Target, an N-acetylglutamate synthase from Bacteroidota, possibly a single domain of it: MKINYHKKKFKAVDNSATGEVDQNTLFHYSQEGDVLWAVYQGSKIRLGTITGVVKEDGTLEFSYQHVNEHGEIKSGKCVSQPEILEDGRIKLHEQWQWDNDGSRGESILEEVKLSDN

Starting antibody Fv: VH: EVQLVESGGGLVQPGGSLRLSCVASGFTFSNYFMNWVRQAPGKGLEWLSYISPRGNVIYYADSVKGRFTISRDNAKNSMYLQMNSLRAEDTAVYYCVRKRGGSSYETESDIIGSWGQGTLVTVSS VL: DIVMTQSPLSLPVTPGEPASISCRSSQSLRFVDDNFLDWYLQKPGQSPQLLIYLATNRLSGVPDRFSGSGSGTDFTLKISRVEAEDVGVYYCMQTLFRITFGQGTRLEIK

Structure prediction before any mutation:
Amino acid sequence: MKINYHKKKFKAVDNSATGEVDQNTLFHYSQEGDVLWAVYQGSKIRLGTITGVVKEDGTLEFSYQHVNEHGEIKSGKCVSQPEILEDGRIKLHEQWQWDNDGSRGESILEEVKLSDN
Amino acid sequence: EVQLVESGGGLVQPGGSLRLSCVASGFTFSNYFMNWVRQAPGKGLEWLSYISPRGNVIYYADSVKGRFTISRDNAKNSMYLQMNSLRAEDTAVYYCVRKRGGSSYETESDIIGSWGQGTLVTVSS
Amino acid sequence: DIVMTQSPLSLPVTPGEPASISCRSSQSLRFVDDNFLDWYLQKPGQSPQLLIYLATNRLSGVPDRFSGSGSGTDFTLKISRVEAEDVGVYYCMQTLFRITFGQGTRLEIK
């Protein structure tokens, strides 16, 4: 089953506290073919970027980097497994690892629809 | 040192209820996804449920969905499994499990301590 | 969910001979430099105990006749010379995503 991430937005629902994203961090995903990219920002993240690939089963494998609230450049790797919710939204189950010390964490992101204001 | 201690197992009649507890120490409990796993006599290991650090995300195996409820109290470093409508096939040793996480350089004692020693639940007339 | 498939499910072995247990995953368990696959042994009447973590790392105190290998989706536990104390059920477990287990391999002395 092919999942298309183009123009989809995500927010973190829960995560290991060693990560820097939270429920106020908004992710803007884009996709062309099997190439994924994204920009994220909010809360502790001044600006973040993602570059990666979309596997045949919809799994994402990517590198991320961002500038945090202290001006530090942080980077890591992530693998993200999609789940399609009953309403058609995507939930992402993620394992990530910081590049600098190899420390790992988990996070869950959920697609946000912009139809309500 | 990472340590997980289960309690609350015992003998219960079919249709009854039981509440299991898991008390954690040696790590920052509120940072971790937590799991329940069981093993029936003579059977393999079965994952049952997990709960995210803040409790915002909860999943159940189909075999227990609707009958079991996972919860956590981060102030008490504790996770719970409320088991209702118990059946004979729920007889098992129940384990509290933390996935290996944090750093790729975890100590061996932390890896070992990421499983509790188990608590036995027997569902029998 | 990642499906873990062990073979064989039953493994009778003559003492002193080698044994080999296979574990296959429905998707890659590799992330960065590690494969998220652990091997456990459950001896009769006991709880499961860890033997090998991250596919290849033998836990301290585990005899060196045990070794783990493999990457991606195919993993192997080998015992170079089986001893009577090695009897039990061997499980593989993945921790990359939601925890899943192999069915178990029962090793018996024949």
């Amino acid at each position: 089953m092919k999942i298309n991430y183009h123009k989809k937005k995500f927010k973190a629902v829960d995560n290991s506290a060693t990560g820097e994203v939270d429920q106020n961090t908004l992710f803007h995903y884009s996709q062309e073919g099997d190439v994924l990219w994204a920009v994220y920002q909010g809360s502790k993240i001044r600006l973040g970027t993602i570059t990666g690939v979309v596997k045949e089963d919809g799994t994402l494998e990517f590198s991320y980097q961002h500038v945090n609230e202290h001006g530090e450049i942080k980077s890591g790797k992530c693998v993200s497994q999609p789940e399609i919710l009953e309403d058609g939204r995507i939930k992402l189950h993620e394992q990530w690892q910081w590049d600098n010390d190899g420390s790992r964490g988990e996070s869950i992101l959920e697609e946000v629809k912009l139809s309500d204001n | 040192e990472v340590q997980l201690v289960e309690s609350g197992g015992g003998l219960v009649q079919p249709g009854g209820s039981l509440r299991l507890s898991c008390v954690a120490s040696g790590f920052t409990f509120s940072n971790y996804f937590m799991n329940w796993v069981r093993q029936a006599p003579g059977k393999g290991l079965e994952w049952l449920s997990y709960i995210s650090p803040r409790g915002n995300v909860i999943y159940y195996a189909d075999s227990v969905k609707g009958r079991f409820t996972i919860s956590r109290d981060n102030a008490k470093n504790s996770m719970y499994l409320q088991m209702n409508s118990l059946r004979a096939e729920d007889t098992a040793v129940y384990y509290c499990v933390r996935k290996r996480g944090g750093s790729s350089y975890e100590t061996e004692s932390d890896i070992i301590g990421s499983w509790g020693q188990g608590t036995l639940v027997t569902v029998s007339s | 969910d990642i499906v873990m498939t062990q073979s064989p499910l039953s493994l009778p072995v003559t003492p002193g001979e080698p044994a080999s247990i296979s574990c296959r995953s429905s998707q890659s368990l590799r992330f960065v430099d590690d494969n998220f696959l652990d091997w456990y042994l459950q001896k009769p009447g006991q709880s499961p105990q860890l033997l090998i973590y991250l596919a290849t790392n033998r836990l301290s105190g585990v005899p060196d006749r045990f070794s783990g290998s493999g990457s991606g989706t195919d993993f192997t536990l080998k015992i170079s010379r089986v001893e009577a104390e090695d009897v039990g059920v061997y499980y593989c477990m993945q921790t990359l995503f939601r925890i899943t287990f192999g069915q178990g391999t029962r090793l018996e002395i024949k």

The site was a face of target strands with an adjoining loop at Ser16 to Thr18. The heavy chain covered target Asp14, Glu106 and Ile108, while the light chain lay over Val79, Gln95 and Arg104. Antibody residues are labelled heavy or light and numbered sequentially along each chain. All structures and binding effects here were model predictions, and experiments might show otherwise.

Introducing heavy p.Ser52Arg was predicted to lower binding. The serine had hydrogen-bonded to target Asp14. Arginine formed a salt bridge there and reached Glu106 and Ile108, but heavy Arg54 lost its backbone bond to Asp14 and heavy Phe33 left Ile108. The long side chain probably crowded its neighbours, and it was dropped.

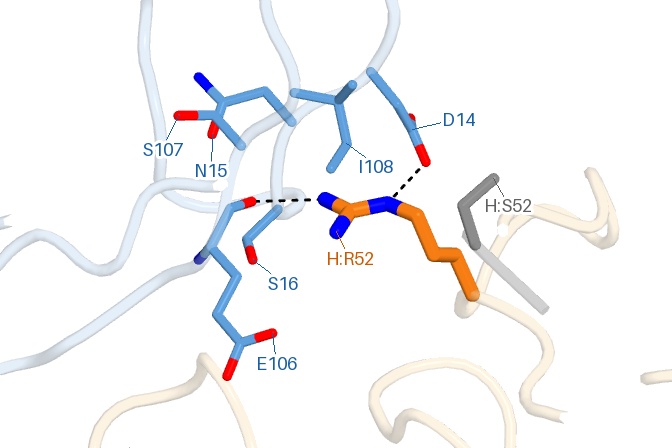
Heavy p.Ser52Arg near target Asp14, Glu106 and Ile108, with the old side chain gray, the new one orange and target residues blue. The close-ups each come from a single predicted structure, whose polar contacts are dashed; the text follows the consensus of the predictions, so the two can differ.

What light p.Phe31Gln/p.Val32Thr did, in the model, was reduce binding. The phenylalanine ring had spanned target Lys77 to Val79 and Gln95 to Trp96 and Gln97, whereas glutamine reached only Val79 and Gln95. New hydrogen bonds, from glutamine to the Gln95 backbone and threonine to Gln97, apparently could not replace that broad cover. Neither change was kept.

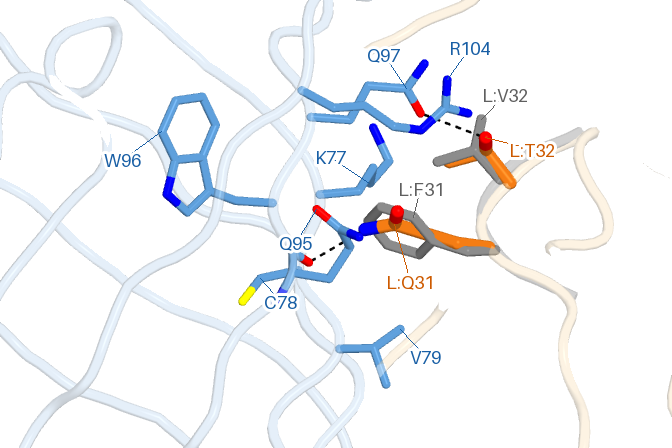
Light p.Phe31Gln/p.Val32Thr beside target Lys77, Val79, Gln95 and Gln97.

On this prediction, heavy p.Lys99Tyr/p.Ser103Lys would make binding much weaker. Heavy Lys99 had formed a salt bridge with target Glu106, and tyrosine found no lasting partner. The new lysine merely rested against target Ser103. Losing the charge pair was the likeliest cause, though it was not tested alone, and the candidate was discarded.

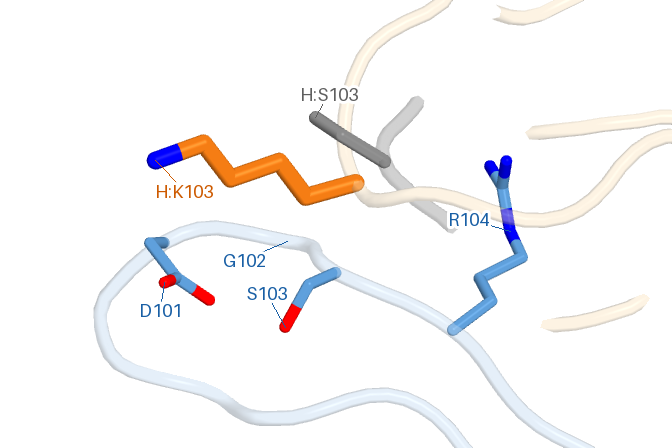
Heavy p.Ser103Lys with target Asp101 to Arg104.

In the heavy p.Arg54Gln/p.Gly101Leu variant, the modelled interaction was strengthened. Glutamine gave up the salt bridge to target Asp14 but kept the backbone-mediated bonds with Asp14 and Asn15. Leucine lay along target Arg104, Gly105 and Glu106, where glycine had only grazed Arg104. Heavy Ser30 and Asn31 also gained hydrogen bonds to the target loop. The added surface may have helped, but the two changes could not be separated. This became the best design so far.

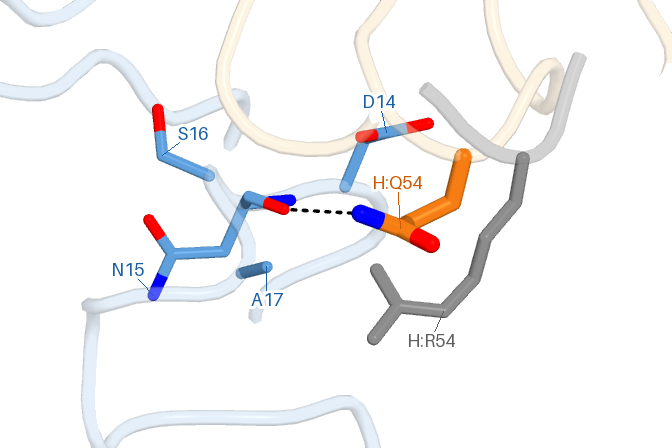
Heavy p.Arg54Gln next to target Asp14 to Ala17.

Applied to that design, light p.Thr95Leu favored predicted binding and was carried forward. Both residues made only glancing contact with target Gln95, so the contacts did not explain the gain. Leucine may have supported its own loop better.

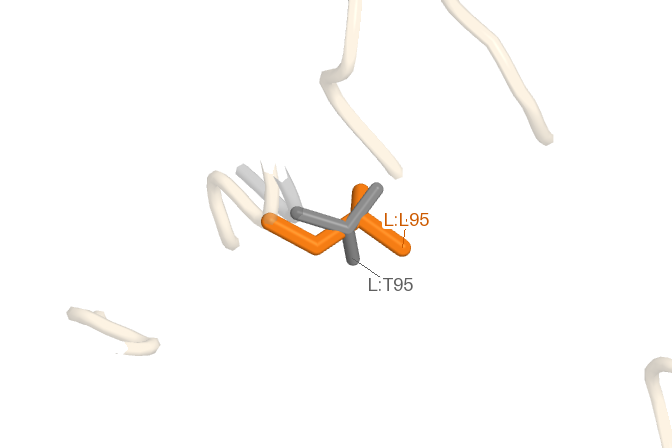
Light p.Thr95Leu, with no target residue close enough to draw.

Introducing heavy p.Ser52Met with light p.Leu95Ile was predicted to lower binding sharply. Methionine spread to target Ser107 and Ile108 but could not keep the serine's hydrogen bond to Asp14, and heavy Phe33 again left Ile108. Isoleucine stayed as peripheral as leucine. Bulk at heavy 52 was the more visible suspect, though either change could have contributed. Both were dropped.

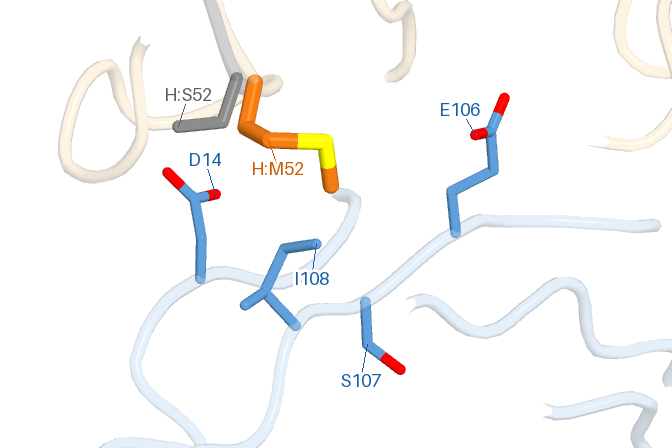
Heavy p.Ser52Met among target Asp14, Glu106, Ser107 and Ile108.

The computed effect of heavy p.Ser52Glu/p.Gly102Ala was a large reduction in binding. Glutamate replaced the hydrogen bond to target Asp14 with a nearby like charge, and bonds to the Asn15 and Ala17 backbone disappeared. Alanine kept the glycine's backbone bond to target Arg104. Repulsion probably added to the poor fit of a larger residue at heavy 52, and the pair was set aside.

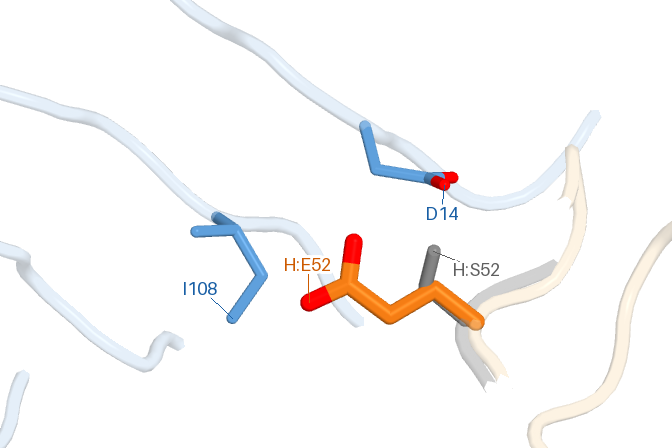
Heavy p.Ser52Glu beside target Asp14 and Ile108.

By the model's estimate, heavy p.Asn31Ser/p.Asn56Ile would make binding weaker. Serine retained bonds to target Ser16 and Ala17 but no longer reached Thr18. Isoleucine leaned against target Val13, giving up the asparagine's side-chain hydrogen bonds to the Val13 backbone and Asp14. Both losses plausibly mattered, and both asparagines stayed.

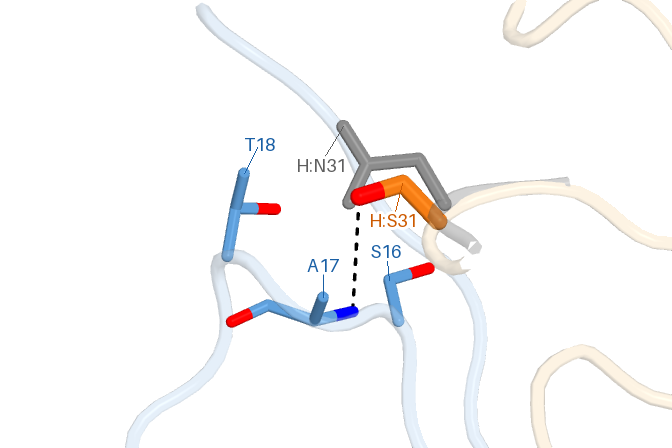
Heavy p.Asn31Ser against target Ser16, Ala17 and Thr18.

In the heavy p.Asn56Gly variant, the predicted interaction was weakened. Only the backbone bond to target Asp14 survived at that position. This single change suggested that the asparagine side chain was useful in its own right, so it was retained.

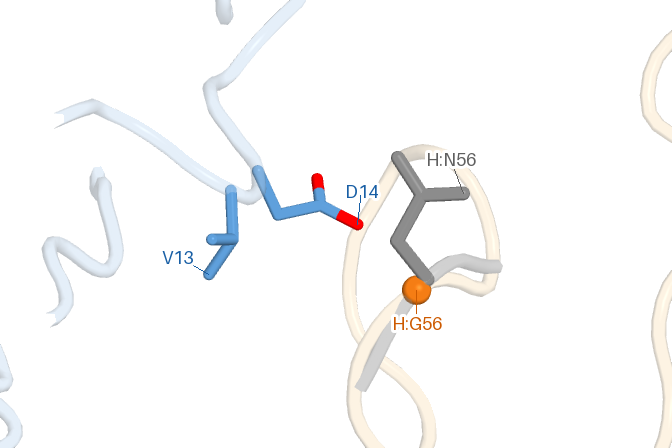
Heavy p.Asn56Gly near target Val13 and Asp14.

Applied to the best design so far, heavy p.Thr107Glu was about binding-neutral in the model. Neither residue engaged the target consistently, which likely left the new charge with little to act on. It was not adopted.

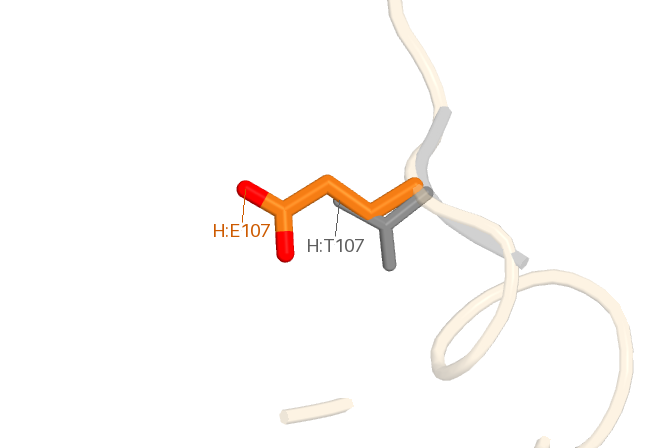
Heavy p.Thr107Glu, with no target residue within drawing range.

Introducing heavy p.Val57Ala/p.Gly102Asp was predicted to leave binding essentially intact. Alanine still touched target Ile108. Aspartate kept the backbone bond to target Arg104 without forming a salt bridge. These contacts seemed to depend little on the side chains, and the candidate was not taken further.

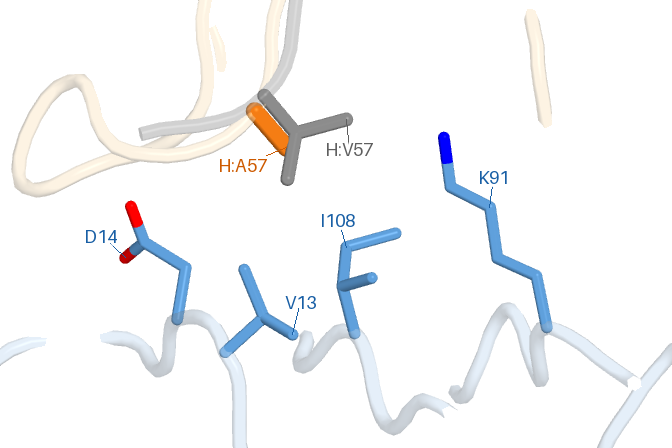
Heavy p.Val57Ala with target Val13, Asp14, Lys91 and Ile108.

What heavy p.Ser30Met did was leave computed binding roughly as it was. A backbone-to-backbone hydrogen bond with target Ala17 gave way to packing against the same residue, apparently an even trade. Serine stayed.

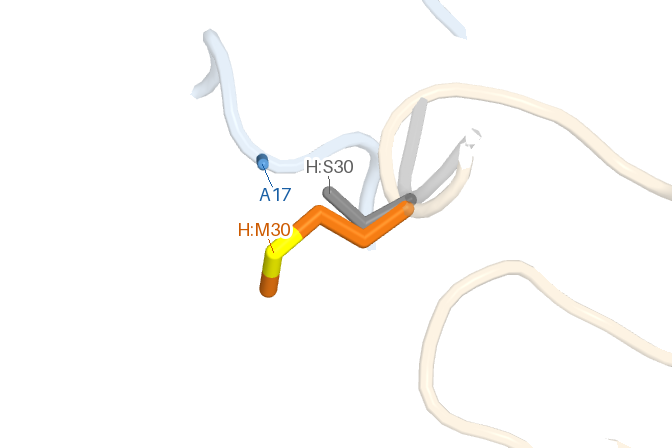
Heavy p.Ser30Met beside target Ala17.

On this prediction, light p.Phe36Val would make binding little different. The ring had rested against target Gln95 and Arg104, while valine only brushed Arg104. Heavy Leu101 and Ser103 gained contacts with Arg104, and heavy Tyr105 with target Gly102, perhaps compensating. The phenylalanine was kept.

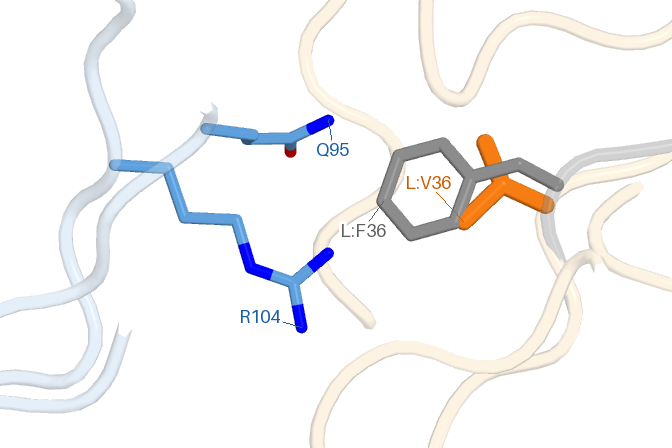
Light p.Phe36Val near target Gln95 and Arg104.

In the heavy p.Phe33Ser/p.Tyr105Asn variant, the modelled interaction was strengthened. Phenylalanine had lain against target Glu106 and Ile108, whereas serine hydrogen-bonded to Glu106 through both backbone and side chain. Heavy Pro53 also came against Glu106. Asparagine lost the tyrosine's faint contact with target Asp101. A small hydrogen-bond donor plausibly suited the glutamate better than a ring, though neither change was isolated. Both were carried forward.

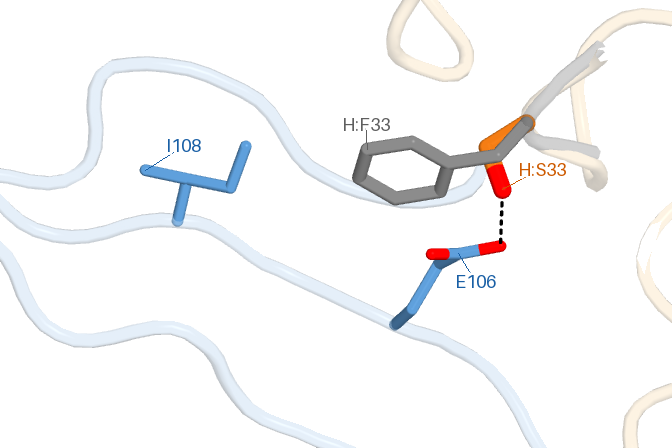
Heavy p.Phe33Ser next to target Glu106 and Ile108.

That candidate was the best overall, combining heavy p.Phe33Ser/p.Arg54Gln/p.Gly101Leu/p.Tyr105Asn with light p.Thr95Leu. It had a confidently modelled interface and was predicted to bind far better than the start.

Final sequence: VH: EVQLVESGGGLVQPGGSLRLSCVASGFTFSNYSMNWVRQAPGKGLEWLSYISPQGNVIYYADSVKGRFTISRDNAKNSMYLQMNSLRAEDTAVYYCVRKRLGSSNETESDIIGSWGQGTLVTVSS VL: DIVMTQSPLSLPVTPGEPASISCRSSQSLRFVDDNFLDWYLQKPGQSPQLLIYLATNRLSGVPDRFSGSGSGTDFTLKISRVEAEDVGVYYCMQLLFRITFGQGTRLEIK

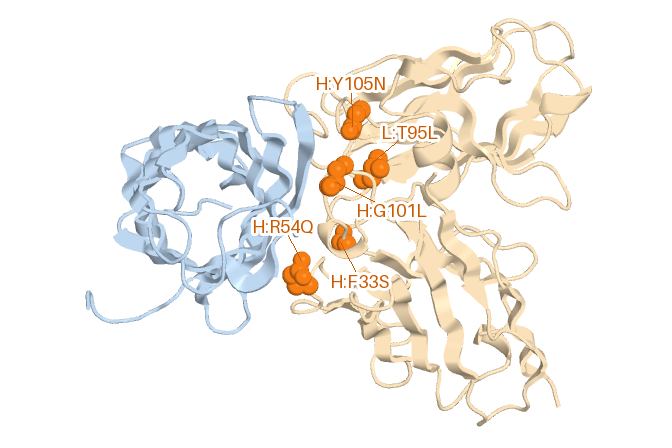
The whole final complex, with the target pale blue, the binder pale orange and side chains that differ from the start as orange spheres.

The predictions favored compact polar residues around target Val13 to Thr18: serine at heavy 52 and asparagine at heavy 56, with heavy Asn31 and Gln54 bonding to the target backbone. A salt bridge to Asp14 was not required. At target Glu106 they favored designs with heavy Lys99 as the counter-charge and heavy Ser33 as a small donor, and with heavy Leu101 lying alongside.

On the light chain, the preferred design kept the broad ring of Phe31 across target Val79 and Gln95 to Gln97, and had leucine at light 95 for reasons the contacts left open. Light Asp34, paired with target Arg104, and light Phe97, against Val79, Gln81 and His93, remained in the interface but were never varied. Heavy 30, 57, 102 and 107 and light 36 appeared tolerant.

The changes to avoid, on these predictions, were a larger residue at heavy 52, whatever its charge, and removal of the heavy Asn56 side chain. Giving up heavy Lys99 or the light Phe31 ring also looked costly, though each was tried only as part of a pair.